The surface this binder covers is a patch of helices and adjoining loops on an anti-sigma factor antagonist from Bacteroidota, with greasy and polar side chains lying side by side. The binder is a 122-residue nanobody, numbered straight along its chain. Every structure and binding effect described here is a computed prediction, and nothing has been measured.

Target: MAFEQHISELSGFPCFSWSGNLLEKNQINETLLKAEHYAAEGKTKWMFNLTALQHLNSSGLNALIQLLTKARNAGGEAVLFGLNTRTREILTMTKLVSIFKVVDCAEDAVEFLNSN

Starting nanobody: QVQLQESGGGLVQAGGSLRLSCAASGTIDDVLSMGWYRQAPGKERELVASIYPADLTFYADSVKGRFTISRDNAKNTVYLQMNSLKPEDTAVYYCAVQKLIVGPRAELLYYWGQGTQVTVSS

This is the structural model for those sequences.
């Protein structure tokens, strides 16, 4: 299944919705460019909707780390939601679950970003 | 397929400092993280510090504020600066590289150095 990205806003926060398989670093080039644009506009609190994301590997995880780092370097935050069991296992076994803010749904993500 | 060479261990007085180095070679293009583990006599090996891409770092609670992990990508070398050393830091310190293999079930593969002894005298 091909990787696809859809960009929207929820309650004023950019939301990057990913689907398919994130397996190569260049698949997120458009996300990175858009994130840089948002950061330049002072929008540094981002949502990542992974509900339709089926698989990611080391390259996909490195891509998420880059985006989290960009948000935090700009003084903001990134929140992930909609993780499947495999993706949550990956974040747990790599110890990244303690660093990425992971919530269950979009409403929880908005609540977190409004409070932080 | 990954070879790790640690250096920089030794004997130091409590309150002193040491800097550990770990040079990585071999097939390192798909490495997820590099880090340092330690094992004291009679204890299990424990994570001390790790570094991910974009210099995202983790530290064990027992070393936060005293130890700093860093990396030189041009030399494929990771460092552990250890300050304010205590006798309880005495252990063999191992460099580690982690690769994540994703298939039907995710798997972490570990590659280990030979270890370097750190002894902190009171």
């Amino acid at each position: 299944m091909a990787f696809e990205q859809h960009i929207s806003e929820l309650s004023g926060f950019p939301c990057f919705s990913w689907s398919g398989n994130l397996l190569e670093k260049n698949q997120i080039n458009e996300t990175l460019l858009k994130a840089e644009h948002y950061a330049a506009e002072g929008k540094t609190k981002w949502m990542f909707n992974l509900t339709a994301l089926q698989h990611l590997n080391s390259s996909g995880l490195n891509a998420l780390i880059q985006l989290l780092t960009k948000a935090r370097n700009a003084g903001g935050e990134a929140v992930l939601f909609g993780l499947n069991t495999r993706t949550r296992e990956i974040l747990t076994m790599t110890k990244l679950v303690s660093i990425f803010k992971v919530v269950d749904c979009a409403e929880d993500a908005v609540e977190f970003l409004n409070s932080n | 397929q990954v070879q790790l060479q640690e250096s920089g261990g030794g004997l130091v007085q409590a309150g002193g400092s040491l800097r550990l180095s770990c040079a990585a070679s071999g097939t390192i293009d798909d490495v997820l993280s590099m880090g340092w583990y330690r094992q004291a006599p009679g204890k299990e090996r424990e994570l001390v510090a790790s570094i991910y891409p974009a210099d995202l770092t983790f530290y064990a609670d027992s070393v936060k504020g005293r130890f700093t992990i860093s990396r030189d990508n041009a030399k494929n070398t990771v460092y552990l600066q250890m300050n304010s050393l205590k006798p309880e830091d005495t252990a063999v310190y191992y460099c580690a590289v982690q690769k994540l293999i994703v298939g039907p079930r995710a798997e972490l593969l570990y590659y280990w150095g030979q270890g370097t002894q750190v002894t902190v005298s009171s």

Each round mutates the best design so far, the parent. Round one makes L100I and L108Q in CDR3, where neither leucine has contacts to assign because the starting nanobody has no reliable pose. Introduce the pair and what you get is a large improvement in predicted binding, so both carry forward. Ile100 nestles against the target's Asn57, Leu61, Ile90 and Thr94, with its backbone hydrogen-bonded to Ser58, while Gln108 rests on the target's Met93. Ile100 looks like an anchor, though this round alone cannot divide the credit.

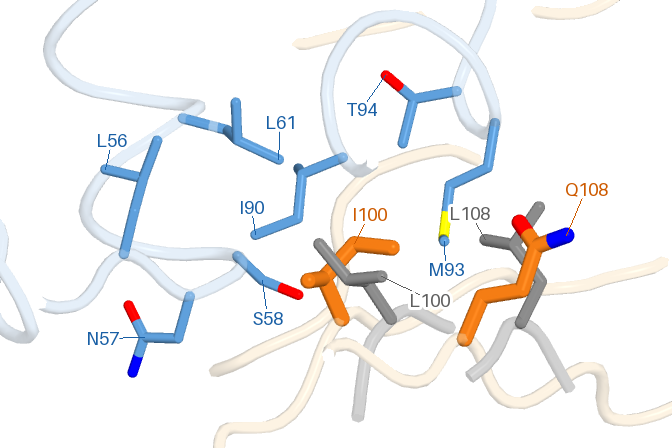
L100I and L108Q near the target's Ser58, Leu61, Ile90, Met93 and Thr94, with old side chains in gray, new ones in orange and target residues in blue. Only one of the repeated predictions is pictured each time, with dashes for its possible hydrogen bonds; the description keeps to bonds found in a majority of the models.

P53R replaces a CDR2 proline that lies against the target's Asn62 and Ile65. Relative to the parent, it makes the nanobody a poorer predicted binder. The pose changes, and Arg53 ends up by the target's Thr94 and Lys95. Perhaps the original spot cannot accommodate a long, charged side chain.

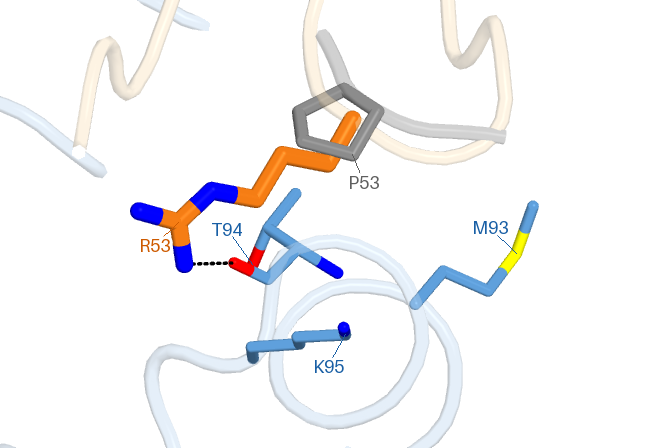
P53R, with the old binder laid onto the new pose, near the target's Met93, Thr94 and Lys95.

Next come F58M and I100F. Phe58, in CDR2, only grazes the target's Lys95 and Ser98, while Ile100 sits among Asn57, Leu61, Ile90 and Thr94. Binding-wise, the modelled variant is badly impaired. Met58 touches the target's Ile99, and Phe100 stays in place but loses the backbone hydrogen bonding to Ser58, as does the binder's Asp30. A bulky ring may pry the chains apart, although F58M could share the blame.

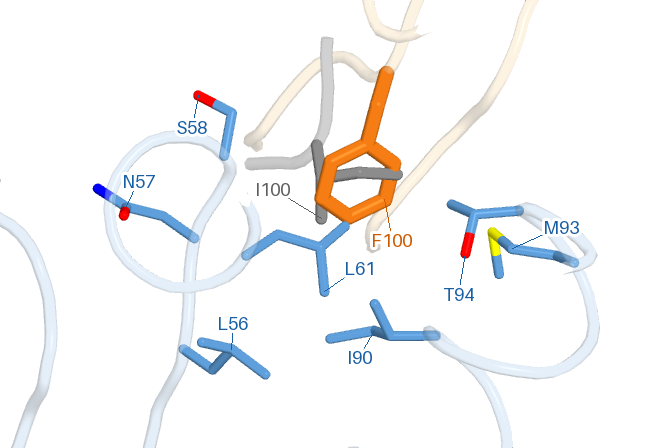
I100F among the target's Ser58, Leu61, Ile90 and Thr94.

L109Y changes a CDR3 leucine with no lasting hold on the target. With it, predicted binding comes out far weaker than for the parent. Tyr109 finds no steady partner either, yet the pose shifts. The contacts do not explain this; an effect on the loop's shape is one possibility.

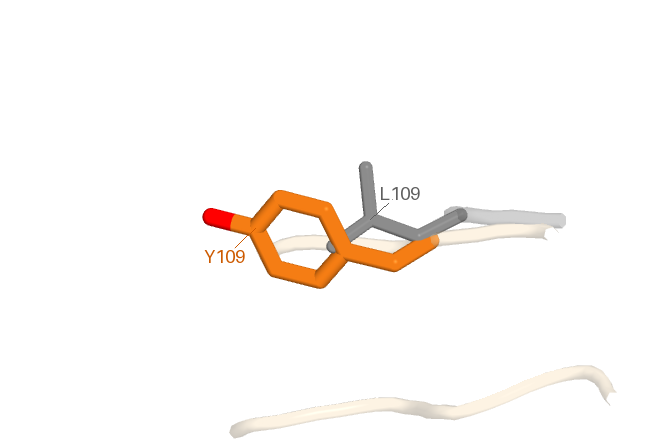
L109Y, with the old binder laid onto the new pose and no target residue close enough to draw.

I100S puts a small polar residue where isoleucine meets the target's Leu61, Ile90 and Thr94. After this mutation, the binder is expected to show a large loss in affinity. No dependable pose remains, which suggests that hydrophobic filling here holds the arrangement together.

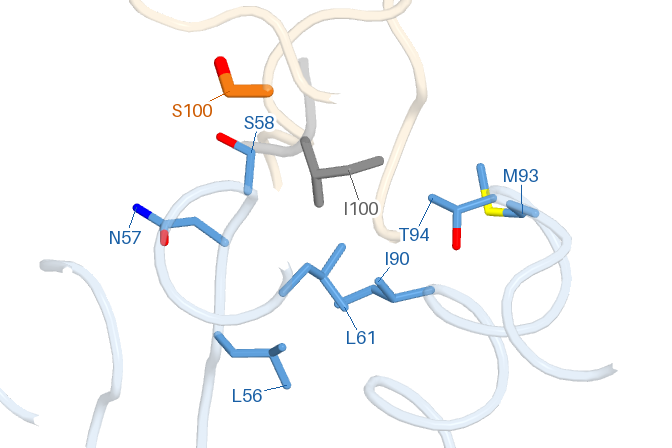
I100S with the target's Ser58, Leu61, Ile90 and Thr94.

Further along CDR3, Val102 leans on the target's His55 and Asn57. Introduce V102T and you get a decline in predicted binding. Threonine merely brushes the target's Leu23, His55, Leu56 and Asn57. The shape is similar, so trading a methyl for a hydroxyl probably loosens the packing.

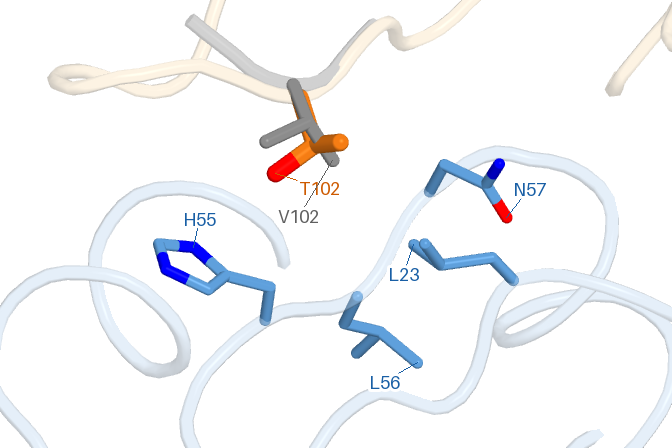
V102T beside the target's Leu23, His55, Leu56 and Asn57.

A106P alters a CDR3 alanine that touches the target's Ile90. In the model, it leaves the nanobody a roughly equivalent binder. Proline reaches the target's Arg86, Glu89 and Met93 as well as Ile90, but touching more residues brings no clear benefit, and the parent keeps alanine.

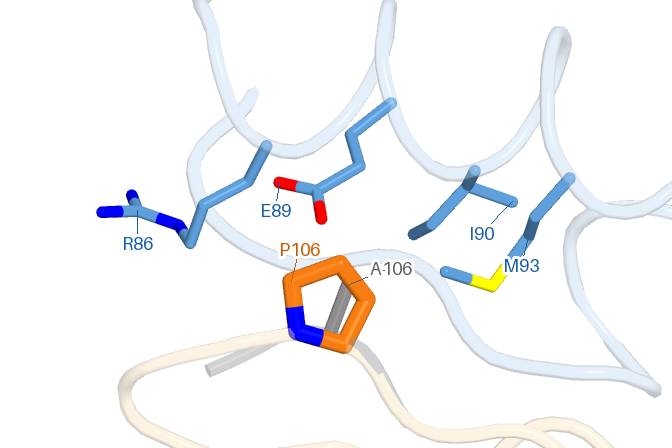
A106P against the target's Arg86, Glu89, Ile90 and Met93.

V102I and Q108D arrive together, at positions that contact the target's His55 and Asn57, and its Met93, respectively. Predicted binding for this variant is impaired. Ile102 keeps Asn57 but swaps His55 for Leu23, and Asp108 stays on Met93. The extra bulk or the new charge beside a greasy methionine could be responsible.

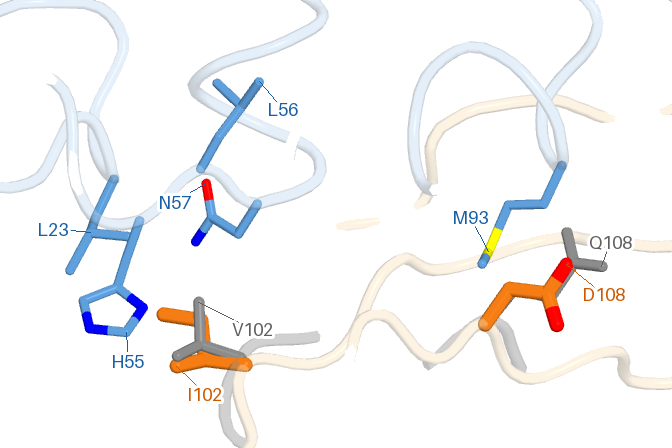
V102I and Q108D with the target's Leu23, His55, Asn57 and Met93.

V102Y tries an aromatic ring in place of the valine on the target's His55 and Asn57. Computed binding comes out weaker than for the parent. Tyr102 contacts Leu23 and His55 but lets go of Asn57. Taken together, the variants here suggest a spot suited to something small and nonpolar.

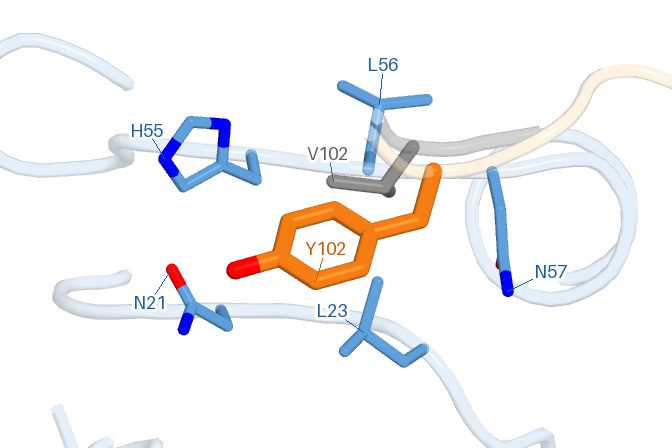
V102Y near the target's Leu23, His55 and Asn57.

F58Y adds a hydroxyl to the CDR2 ring that skims the target's Lys95 and Ser98. The binder then shows a predicted gain in affinity, and this becomes the parent. Tyr58 settles properly against Lys95. A ring with a polar tip may suit lysine's greasy stem and charged end, though no hydrogen bond appears.

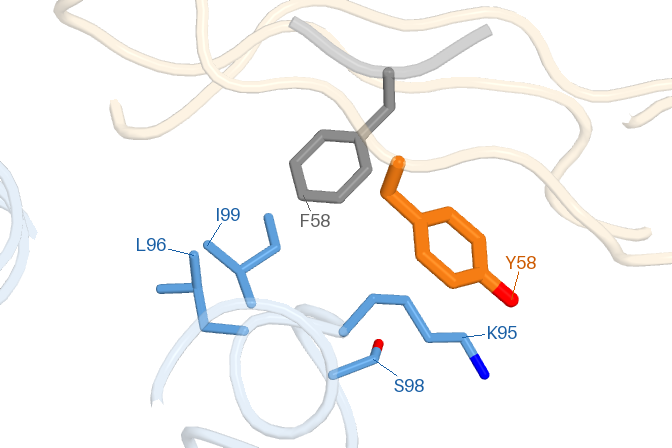
F58Y alongside the target's Lys95, Leu96, Ser98 and Ile99.

P53S revisits the proline lying on the target's Asn62 and Ile65. Introduce it and predicted binding improves, so serine joins the parent. Ser53 hydrogen-bonds to Asn62. Unlike arginine, it seems compact enough to offer a polar partner without upsetting the pose.

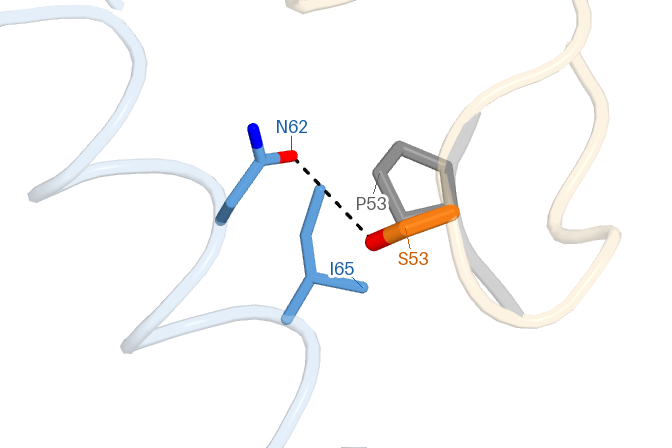
P53S next to the target's Asn62 and Ile65.

Y58F takes the hydroxyl back off the ring that rests on the target's Lys95. Compared with the parent, the result is a poorer binder in the model. Phe58 contacts the target's Ile99 instead, while the binder's Tyr52 loses Ile99 and its Pro104 loses a backbone hydrogen bond to Arg86. The hydroxyl may help keep the ring by the lysine.

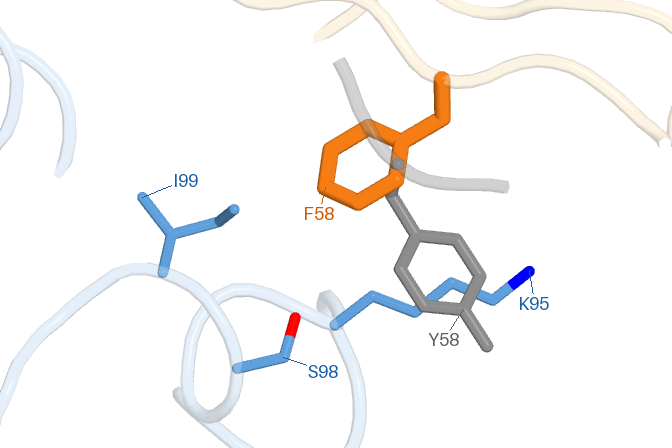
Y58F with the target's Lys95, Ser98 and Ile99.

I100L restores the starting leucine where isoleucine touches the target's Asn57, Leu61, Ile90 and Thr94. Binding-wise, the variant is predicted to be impaired. Leucine keeps the hydrogen bonding to Ser58 but misses Leu61 and Thr94, and the binder's Leu32 and Pro104 lose their holds on Leu96 and Arg86. The side chains are isomers, so isoleucine's branch close to the backbone probably supplies the better fit.

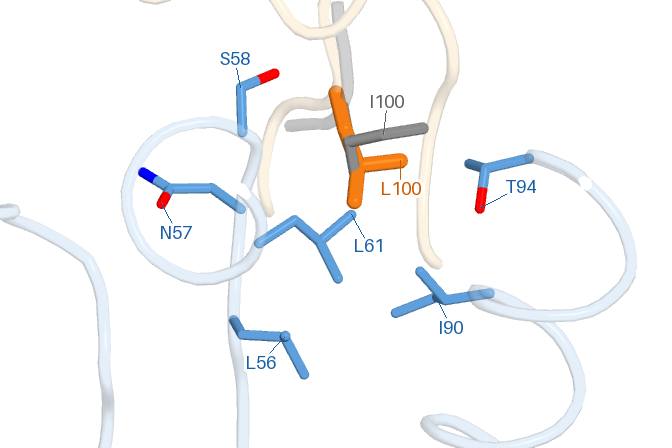
I100L among the target's Asn57, Ser58, Leu61, Ile90 and Thr94.

L56F and Y58F both fall in CDR2, where Leu56 covers the target's Ile65 and Ile99, and Tyr58 meets its Lys95. With the pair, modelled binding is weaker than the parent's. Phe56 adds the target's Leu68, and Phe58 touches Lys95 and Ile99. Y58F was already unfavorable alone, so we learn only that the larger residue at 56 does not make up for it.

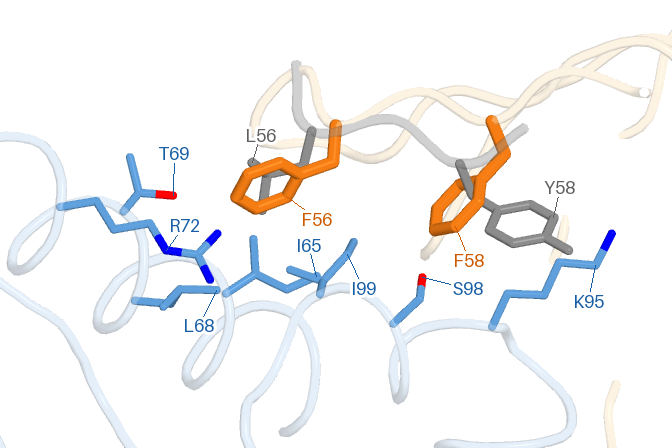
L56F and Y58F near the target's Ile65, Leu68, Lys95 and Ile99.

G103D changes a CDR3 glycine whose backbone hydrogen-bonds to the target's Arg86. After it, the binder shows a large predicted loss in affinity. Asp103 forms a salt bridge with Arg86, but the backbone bond disappears and the binder's Ala106 leaves Ile90. Glycine may permit a loop shape worth more than the charge pair.

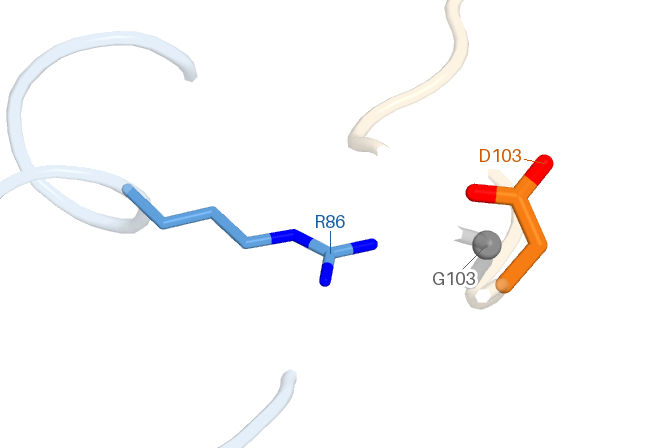
G103D facing the target's Arg86.

Y52W enlarges a CDR2 tyrosine that packs against the target's Ile65, Leu96 and Ile99 and hydrogen-bonds to the backbone of Thr94. Introduce it and you get a steep decline in predicted binding. Tryptophan keeps those hydrophobic neighbors and adds Lys95, but the Thr94 bond is gone, as is the bond from the binder's Asp30 to Ser59. Tyrosine's size and hydroxyl both appear to matter.

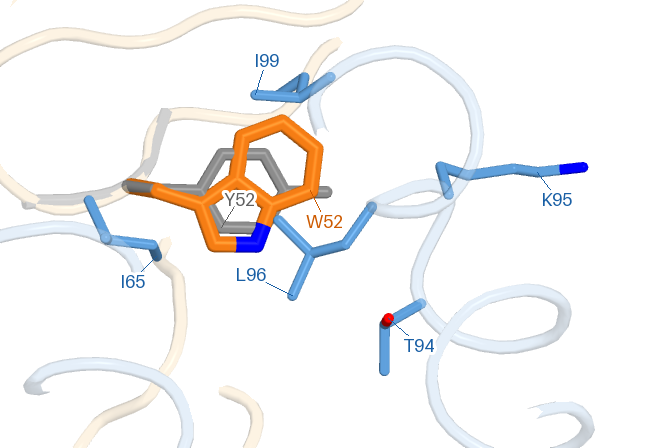
Y52W among the target's Ile65, Thr94, Lys95, Leu96 and Ile99.

The best design overall carries P53S, F58Y, L100I and L108Q. It has a confidently modelled interface and is predicted to bind far better than the start.

Final nanobody: QVQLQESGGGLVQAGGSLRLSCAASGTIDDVLSMGWYRQAPGKERELVASIYSADLTYYADSVKGRFTISRDNAKNTVYLQMNSLKPEDTAVYYCAVQKIIVGPRAEQLYYWGQGTQVTVSS

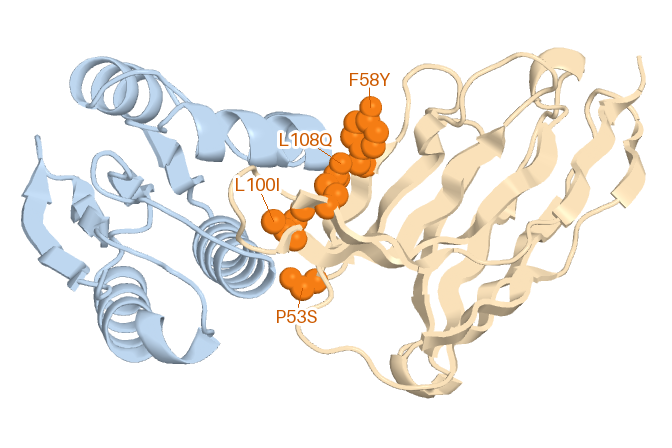
The final complex, with the target in pale blue, the binder in pale orange and side chains that differ from the start as orange spheres.

So what does this target want? The predictions favor close-fitting side chains on its hydrophobic patches, with hydrogen bonds alongside. In CDR3, that means isoleucine at 100 against the target's Leu61, Ile90 and Thr94, a small nonpolar valine at 102 by His55, and glycine at 103 presenting its backbone to Arg86. Position 106 accepts alanine or proline, and Gln108 lies on Met93, though its own contribution is never isolated.

In CDR2, they favor tyrosine at 52 to cover the target's Ile65, Leu96 and Ile99 while bonding to Thr94, serine at 53 for Asn62, and tyrosine at 58 for Lys95. CDR1, never mutated here, adds hydrogen bonds from Asp30 and Val31 to the target's Ser58, Ser59 and Asn62.

The predictions disfavor larger rings at 52 and 102, polar replacements at 100 and 102, charges at 53 and 103, and tyrosine at 109, even though that position makes no steady contact. Above all, they caution against buying new contacts at the cost of existing hydrogen bonds.